Nanobody substitutions against acetyl-CoA carboxylase

The target is acetyl-CoA carboxylase from Lactobacillaceae.

Target sequence: MNSDFRIIIQRIEKYFTRRRDTEYYLQVVNDQYDETYNFFINIRPRNQRMHSIPLHTVENYRLSYLEKLINKIMEQYQFSITYDGFVGLRWPMNQELIQKRRHKDE

Starting nanobody, numbered sequentially along the chain: QLQLVESGGGLVQAGGSMRLSCAASGFISHYIMGWHRQAPGKQRELVAKIAADITYYDDSVKGRFTISRDNTKNTVYLQMNSLKVEDTAVYYCAAYRIVNNRFRDYWGQGTQVTVSS

Binding has not been measured; all structures and outcomes here are computed predictions.

1. Q: What happens when the binder takes Asp53 to Glu in CDR2 and Ile98 to Val in CDR3? A: The modelled interface deteriorates sharply, and the start remains the running best. Asp53 has no stable partner, whereas Ile98 rests against target Phe16, Tyr24 and Phe79. The shorter valine may underfill that aromatic patch, but the candidate cannot be placed reliably on the target, and neither substitution is tested alone.

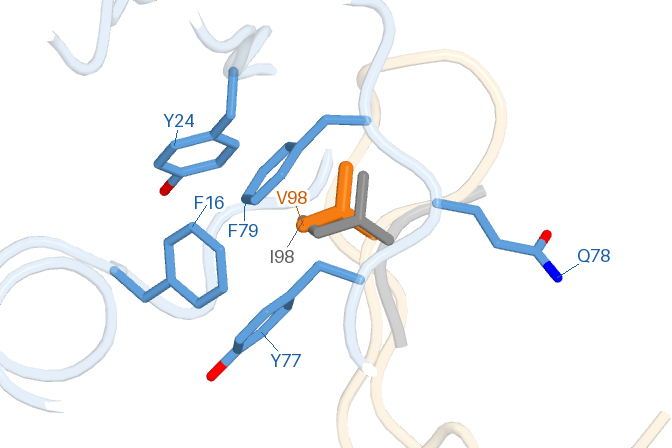
Ile98 to Val, with the old side chain gray, the new one orange, and target Phe16, Tyr24 and Phe79 among the blue residues. Dashes in these pictures mark polar contacts in a single prediction; the discussion ignores those that don't recur across predictions.

2. Q: How does the binder fare with Lys49 to Arg and Ala52 to Asn, both in CDR2? A: The predicted loss is large, so neither is kept. Lys49 forms a salt bridge with target Glu13 and hydrogen-bonds to its backbone. Ala52 touches target Phe5 and bonds through its own backbone to target Gln76. Both replacements are bulkier and might crowd these sites, though there is no dependable pose to confirm it.

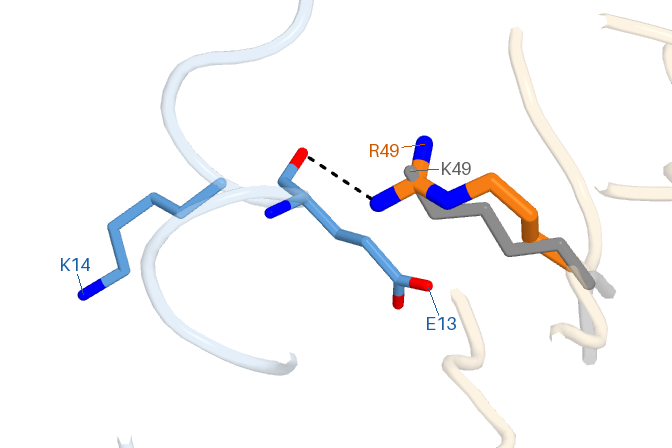
Lys49 to Arg beside target Glu13 and Lys14.

3. Q: What does Ile32 to Thr do in CDR1? A: Predicted affinity rises greatly, and this candidate becomes the running best. Isoleucine lies against target Glu13 and Tyr77. Threonine keeps the Glu13 packing and hydrogen-bonds to target Glu13 and Gln76, suggesting that its hydroxyl satisfies polar groups that a hydrocarbon cannot. Elsewhere, binder Asp105 switches its salt bridge from target Arg20 to Arg18.

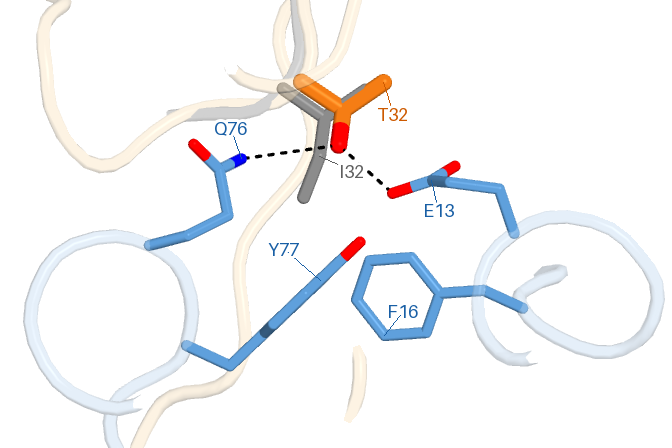
Ile32 to Thr among target Glu13, Phe16, Gln76 and Tyr77.

4. Q: What follows from Tyr31 to Ser in CDR1 with Phe103 to Tyr in CDR3? A: Predicted affinity is about the same, and the running best stands. Position 31 bonds to target Gln76 through its backbone, which serine can also do. Tyr103 covers target Phe16, Thr17 and Arg18 as phenylalanine does, so the ring seems to matter more than the added hydroxyl.

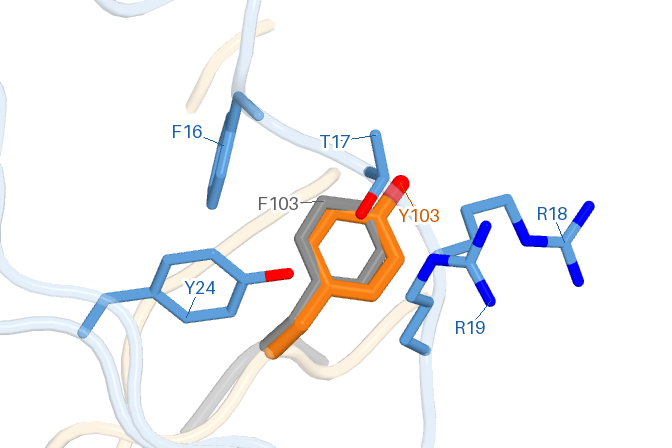
Phe103 to Tyr near target Phe16, Thr17 and Arg18.

5. Q: What is the effect of His30 to Gly in CDR1? A: The candidate is roughly level by the score and is not adopted. Histidine leans on target Glu75 and hydrogen-bonds to its backbone, while glycine only grazes target Glu75 and Gln76. The histidine contacts apparently contribute little, perhaps because water can replace them.

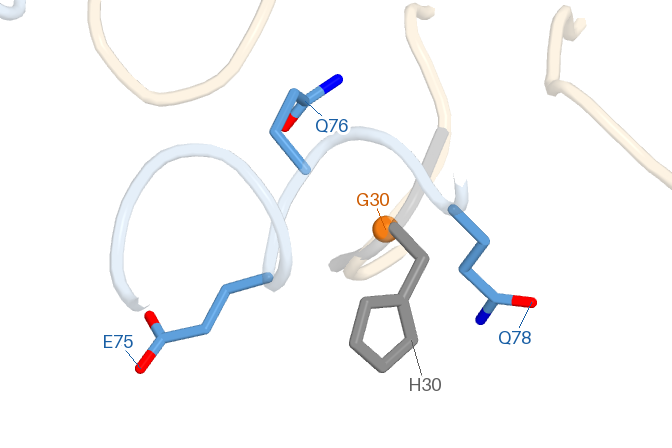
His30 to Gly beside target Glu75, Gln76 and Gln78.

6. Q: How does Tyr56 to Trp in CDR2 compare? A: There is no clear predicted gain or loss, and tyrosine stays. Tyr56 lies along target Gln10 and Glu13 and hydrogen-bonds to the Gln10 backbone. The larger tryptophan makes no lasting contact, which suggests that the interface depends little on this ring.

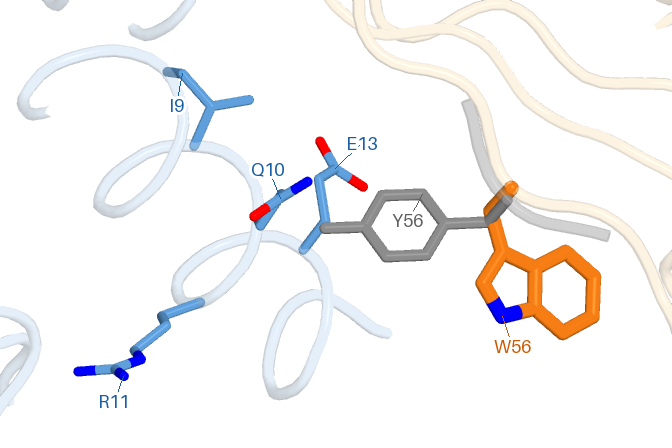
Tyr56 to Trp near target Gln10 and Glu13.

7. Q: What about His30 to Lys in CDR1 together with Tyr56 to Phe in CDR2? A: Predicted affinity hardly moves, leaving the running best unchanged. Lys30 loses the hydrogen bond to target Glu75 and merely brushes that residue and Gln76. Phe56 still lies against target Gln10 and Glu13 but has no hydroxyl for the Gln10 backbone. Both hydrogen bonds appear dispensable.

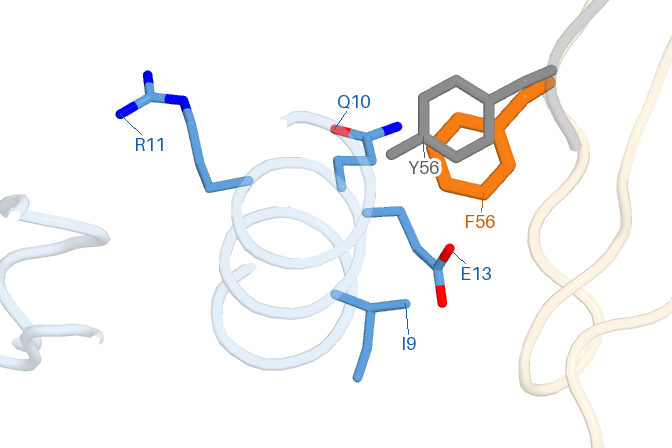
Tyr56 to Phe alongside target Gln10 and Glu13.

8. Q: What comes of Tyr31 to Thr in CDR1 and Ala52 to Asp in CDR2? A: Predicted affinity falls steeply, and both are dropped. In the running best, both positions bond through their backbones to target Gln76, and Ala52 meets target Phe5. A carboxylate beside that nonpolar ring could be costly, but with paired substitutions and no trustworthy pose, this remains an inference.

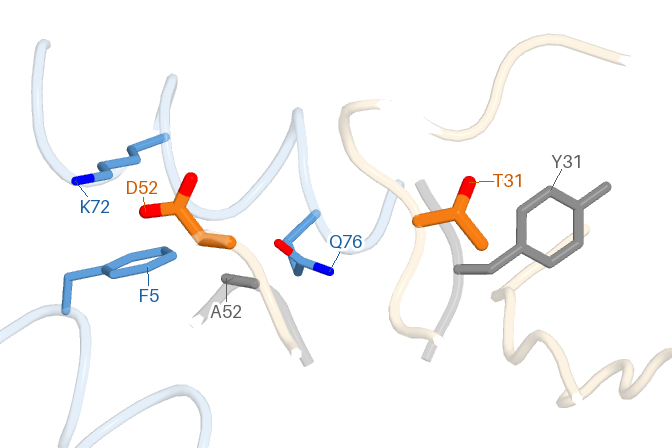
Ala52 to Asp and Tyr31 to Thr with target Phe5, Lys72 and Gln76.

9. Q: What does Tyr31 to Val do alone in CDR1? A: The modelled interface is about as good as before, and tyrosine is retained. The backbone hydrogen bond to target Gln76 gives way to a faint contact, and binder His30 loses its bond to target Glu75. Position 31 seems to need no aromatic side chain.

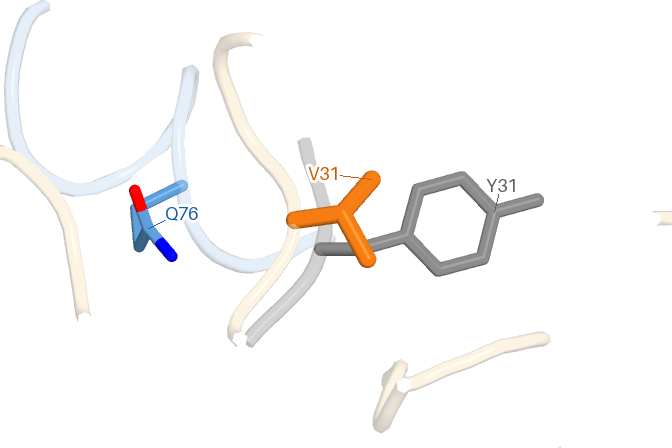
Tyr31 to Val next to target Gln76.

10. Q: How do Thr32 to Ser in CDR1 and Phe103 to Asp in CDR3 perform? A: The candidate is far inferior by the score and is set aside. Serine keeps the hydrogen bond to target Glu13 but loses the packing there and the bond to target Gln76. Asp103 touches target Phe16 and Tyr24, where the ring spans Phe16, Thr17 and Arg18. Each substitution removes nonpolar surface, and either could be responsible.

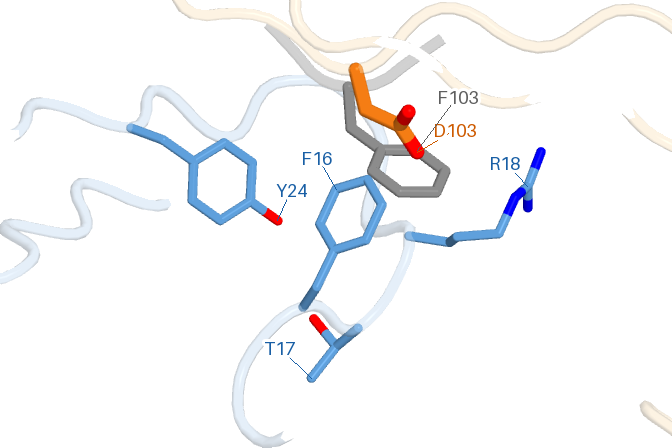
Phe103 to Asp among target Phe16, Thr17, Arg18 and Tyr24.

11. Q: What happens with Tyr56 to Phe in CDR2 and Asn101 to Thr in CDR3? A: The modelled interface improves greatly, and both join Thr32 in the running best. Phe56 keeps its packing against target Gln10 and Glu13, without the hydrogen bond. Thr101 gives up asparagine's bonds to target Ser80, retains the backbone pairing with Tyr24 and the contact with Tyr25, and adds packing against Glu23. Binder Arg102 loses its salt bridge to target Glu23, while binder His30 gains a bond to target Gln78. Since Phe56 is part of a neutral pair in candidate 7, threonine is the likelier cause, perhaps because its branched shape suits pairing with a strand.

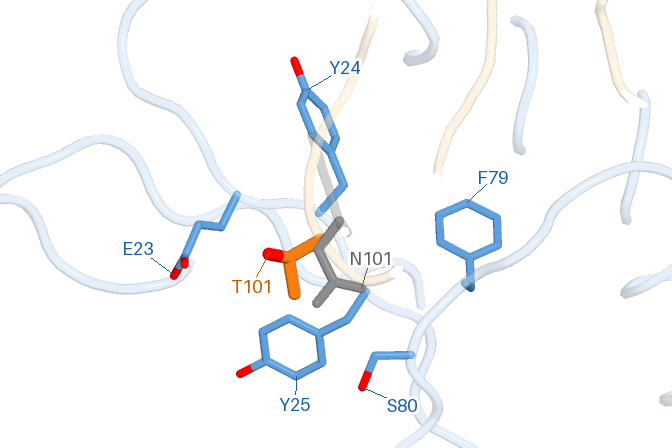
Asn101 to Thr beside target Glu23, Tyr24, Tyr25 and Ser80.

12. Q: What results from Ile54 to Leu in CDR2 with Thr101 to Asn in CDR3? A: Predicted affinity falls, so the running best holds. Leu54 keeps isoleucine's contacts with target Arg6 and Ile9 and also reaches Gln10. Asn101 recovers the bonds to target Ser80 but leaves Glu23. This fits a preference for threonine, though leucine may share the blame.

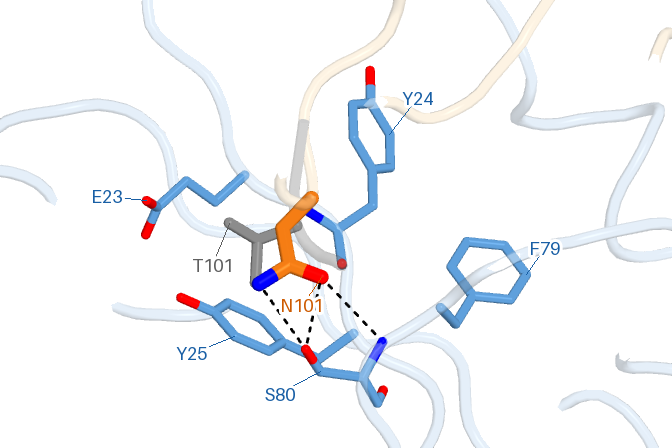
Thr101 to Asn near target Glu23, Tyr24, Tyr25 and Ser80.

13. Q: How does CDR3 respond to Ile98 to Gln and Asp105 to Trp? A: A large predicted loss follows, and neither is carried forward. Ile98 nestles among target Phe16, Tyr24, Tyr77 and Phe79, while Asp105 pairs with target Arg18. Glutamine would bring a polar amide into the aromatic patch, and tryptophan cannot form the salt bridge. Both explanations are tentative because the candidate's placement is uncertain.

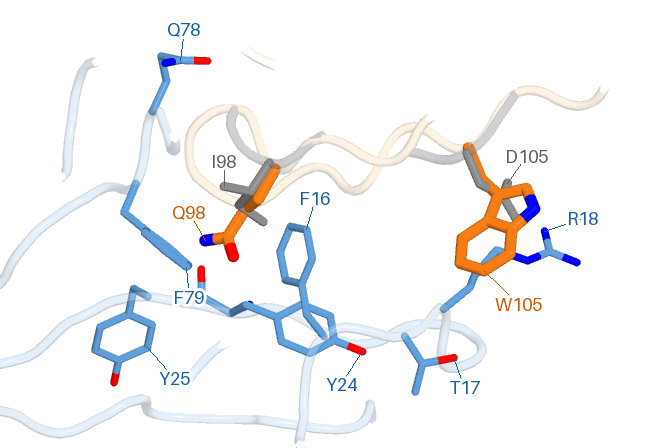
Ile98 to Gln and Asp105 to Trp, laid onto the earlier design's pose, with target Phe16, Arg18, Tyr24 and Phe79.

14. Q: What is the effect of Thr32 to Lys in CDR1? A: The modelled interface deteriorates, and threonine stays. Lysine forms a salt bridge with target Glu13 but gives up the hydrogen bond to Gln76 and the contact with Phe16. Binder Ile98 and Asn100 also lose their backbone pairing with target Gln78. The long side chain may unsettle CDR3 enough to outweigh the new charge pair.

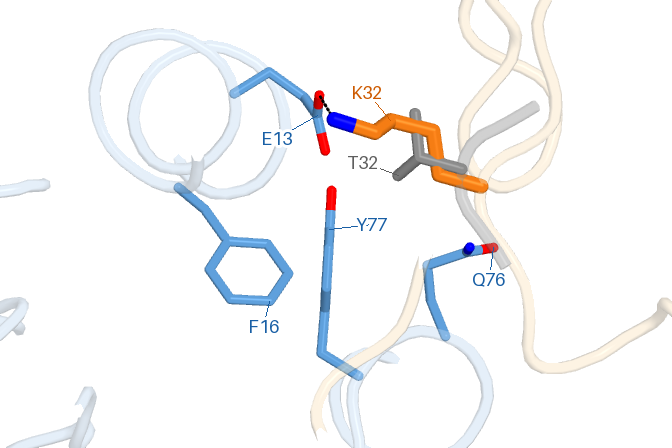
Thr32 to Lys among target Glu13, Phe16, Gln76 and Tyr77.

15. Q: What about Ile98 to Leu with Asp105 to Phe, both in CDR3? A: By the score this candidate is far inferior, and it is discarded. No reliable pose emerges. Leucine is as nonpolar as isoleucine but branches differently and may fit the target's aromatic patch poorly, while phenylalanine offers no charge to target Arg18. Their effects cannot be separated here.

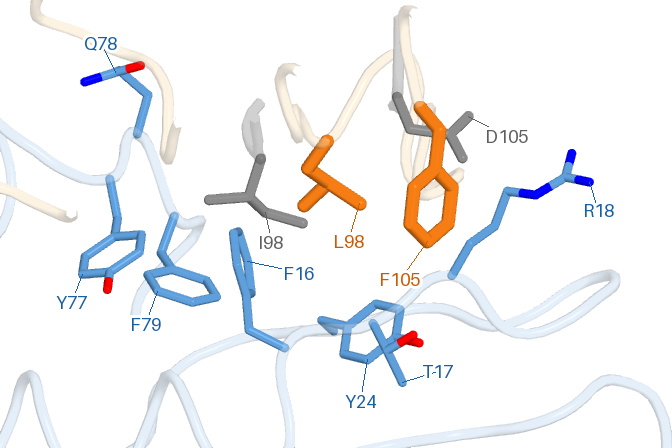
Ile98 to Leu and Asp105 to Phe, laid onto the earlier design's pose, with target Phe16, Arg18, Tyr24 and Phe79.

16. Q: What does Asp105 to Leu do alone in CDR3? A: Predicted affinity falls sharply, so aspartate is kept. Leucine still touches target Arg18, but the salt bridge is gone. Because the two side chains have similar shapes, the negative charge is probably what counts. Its removal could also explain much of the loss in candidates 13 and 15.

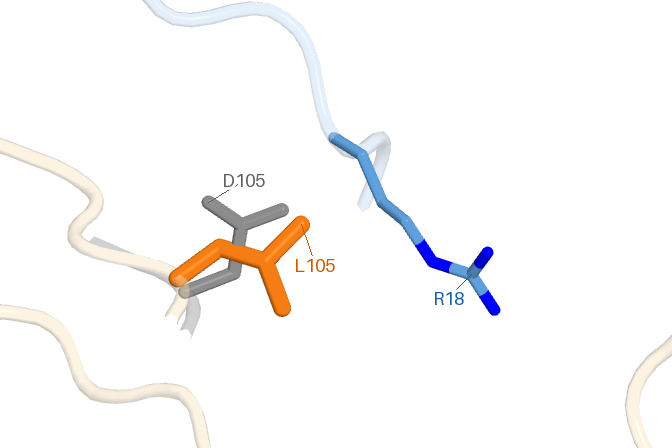
Asp105 to Leu next to target Arg18.

17. Q: How does Thr101 to Gly in CDR3 fare? A: The predicted loss is large, and the running best is unchanged. Glycine pairs with the backbone of target Tyr24 and also Gln78, but has no side chain to lay against Glu23 and Tyr25. Lost packing and a more flexible loop are plausible causes. Binder Arg102 regains its salt bridge with target Glu23, which does not make up the difference.

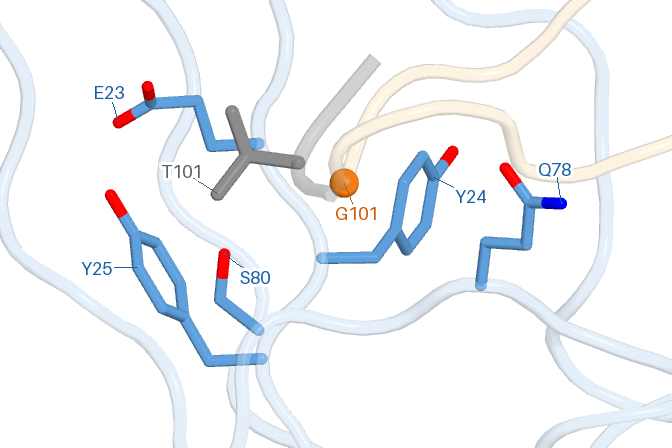
Thr101 to Gly with target Glu23, Tyr24, Tyr25 and Gln78.

18. Q: What follows from Asn100 to Arg and Thr101 to Arg in CDR3? A: Predicted affinity stays about level, and neither is adopted. Arg100 loses asparagine's backbone bonds to target Gln78 and Ser80 and finds no regular partner. Arg101 preserves the pairing with target Tyr24 and the packing against Glu23 and Tyr25, and adds a hydrogen bond to Ser80. Its long stem may stand in for threonine, although a gain at one position could mask a loss at the other.

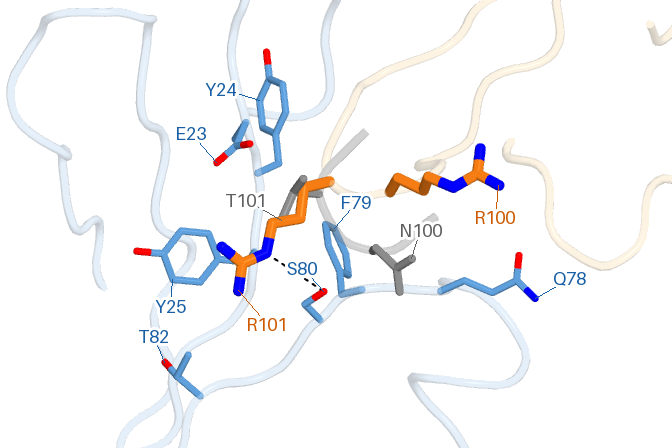
Thr101 to Arg and Asn100 to Arg near target Glu23, Tyr24, Tyr25, Gln78 and Ser80.

The best design overall is candidate 11, carrying Ile32 to Thr, Tyr56 to Phe and Asn101 to Thr. It is far superior to the start by the score, and its interface is predicted with confidence.

Final sequence: QLQLVESGGGLVQAGGSMRLSCAASGFISHYTMGWHRQAPGKQRELVAKIAADITFYDDSVKGRFTISRDNTKNTVYLQMNSLKVEDTAVYYCAAYRIVNTRFRDYWGQGTQVTVSS

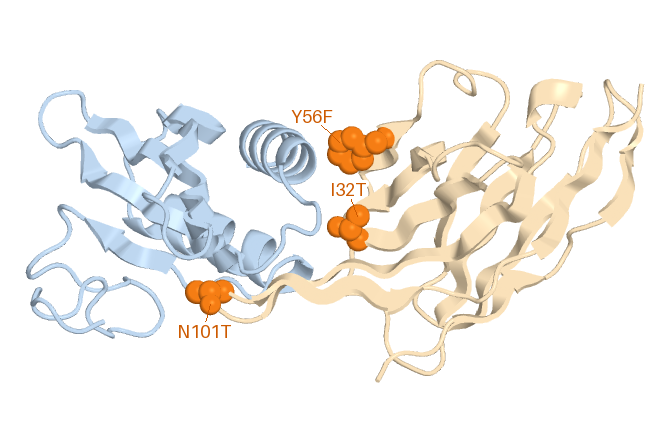
The whole final complex, with the target pale blue, the binder pale orange and the side chains that differ from the start as orange spheres.

Against this target, the predictions most clearly favor three binder features. Position 32 does best with threonine, compact and able to hydrogen-bond to both target Glu13 and Gln76. Position 105 favors a negative charge, supplied by aspartate, facing target Arg18. Position 101 favors a side chain that lies against target Glu23 and Tyr25 while its backbone pairs with Tyr24, as threonine does and arginine also can.

On the weaker evidence of paired substitutions, the predictions favor binder Ile98 in the target's aromatic patch, an aromatic ring at 103, Lys49 against target Glu13, and the small Ala52 beside target Phe5. Binder positions 30, 31 and 56 tolerate varied side chains. The choices to avoid are isoleucine or lysine at 32, glycine at 101 and nonpolar residues at 105, and probably also larger polar residues at 52 and aspartate at 103.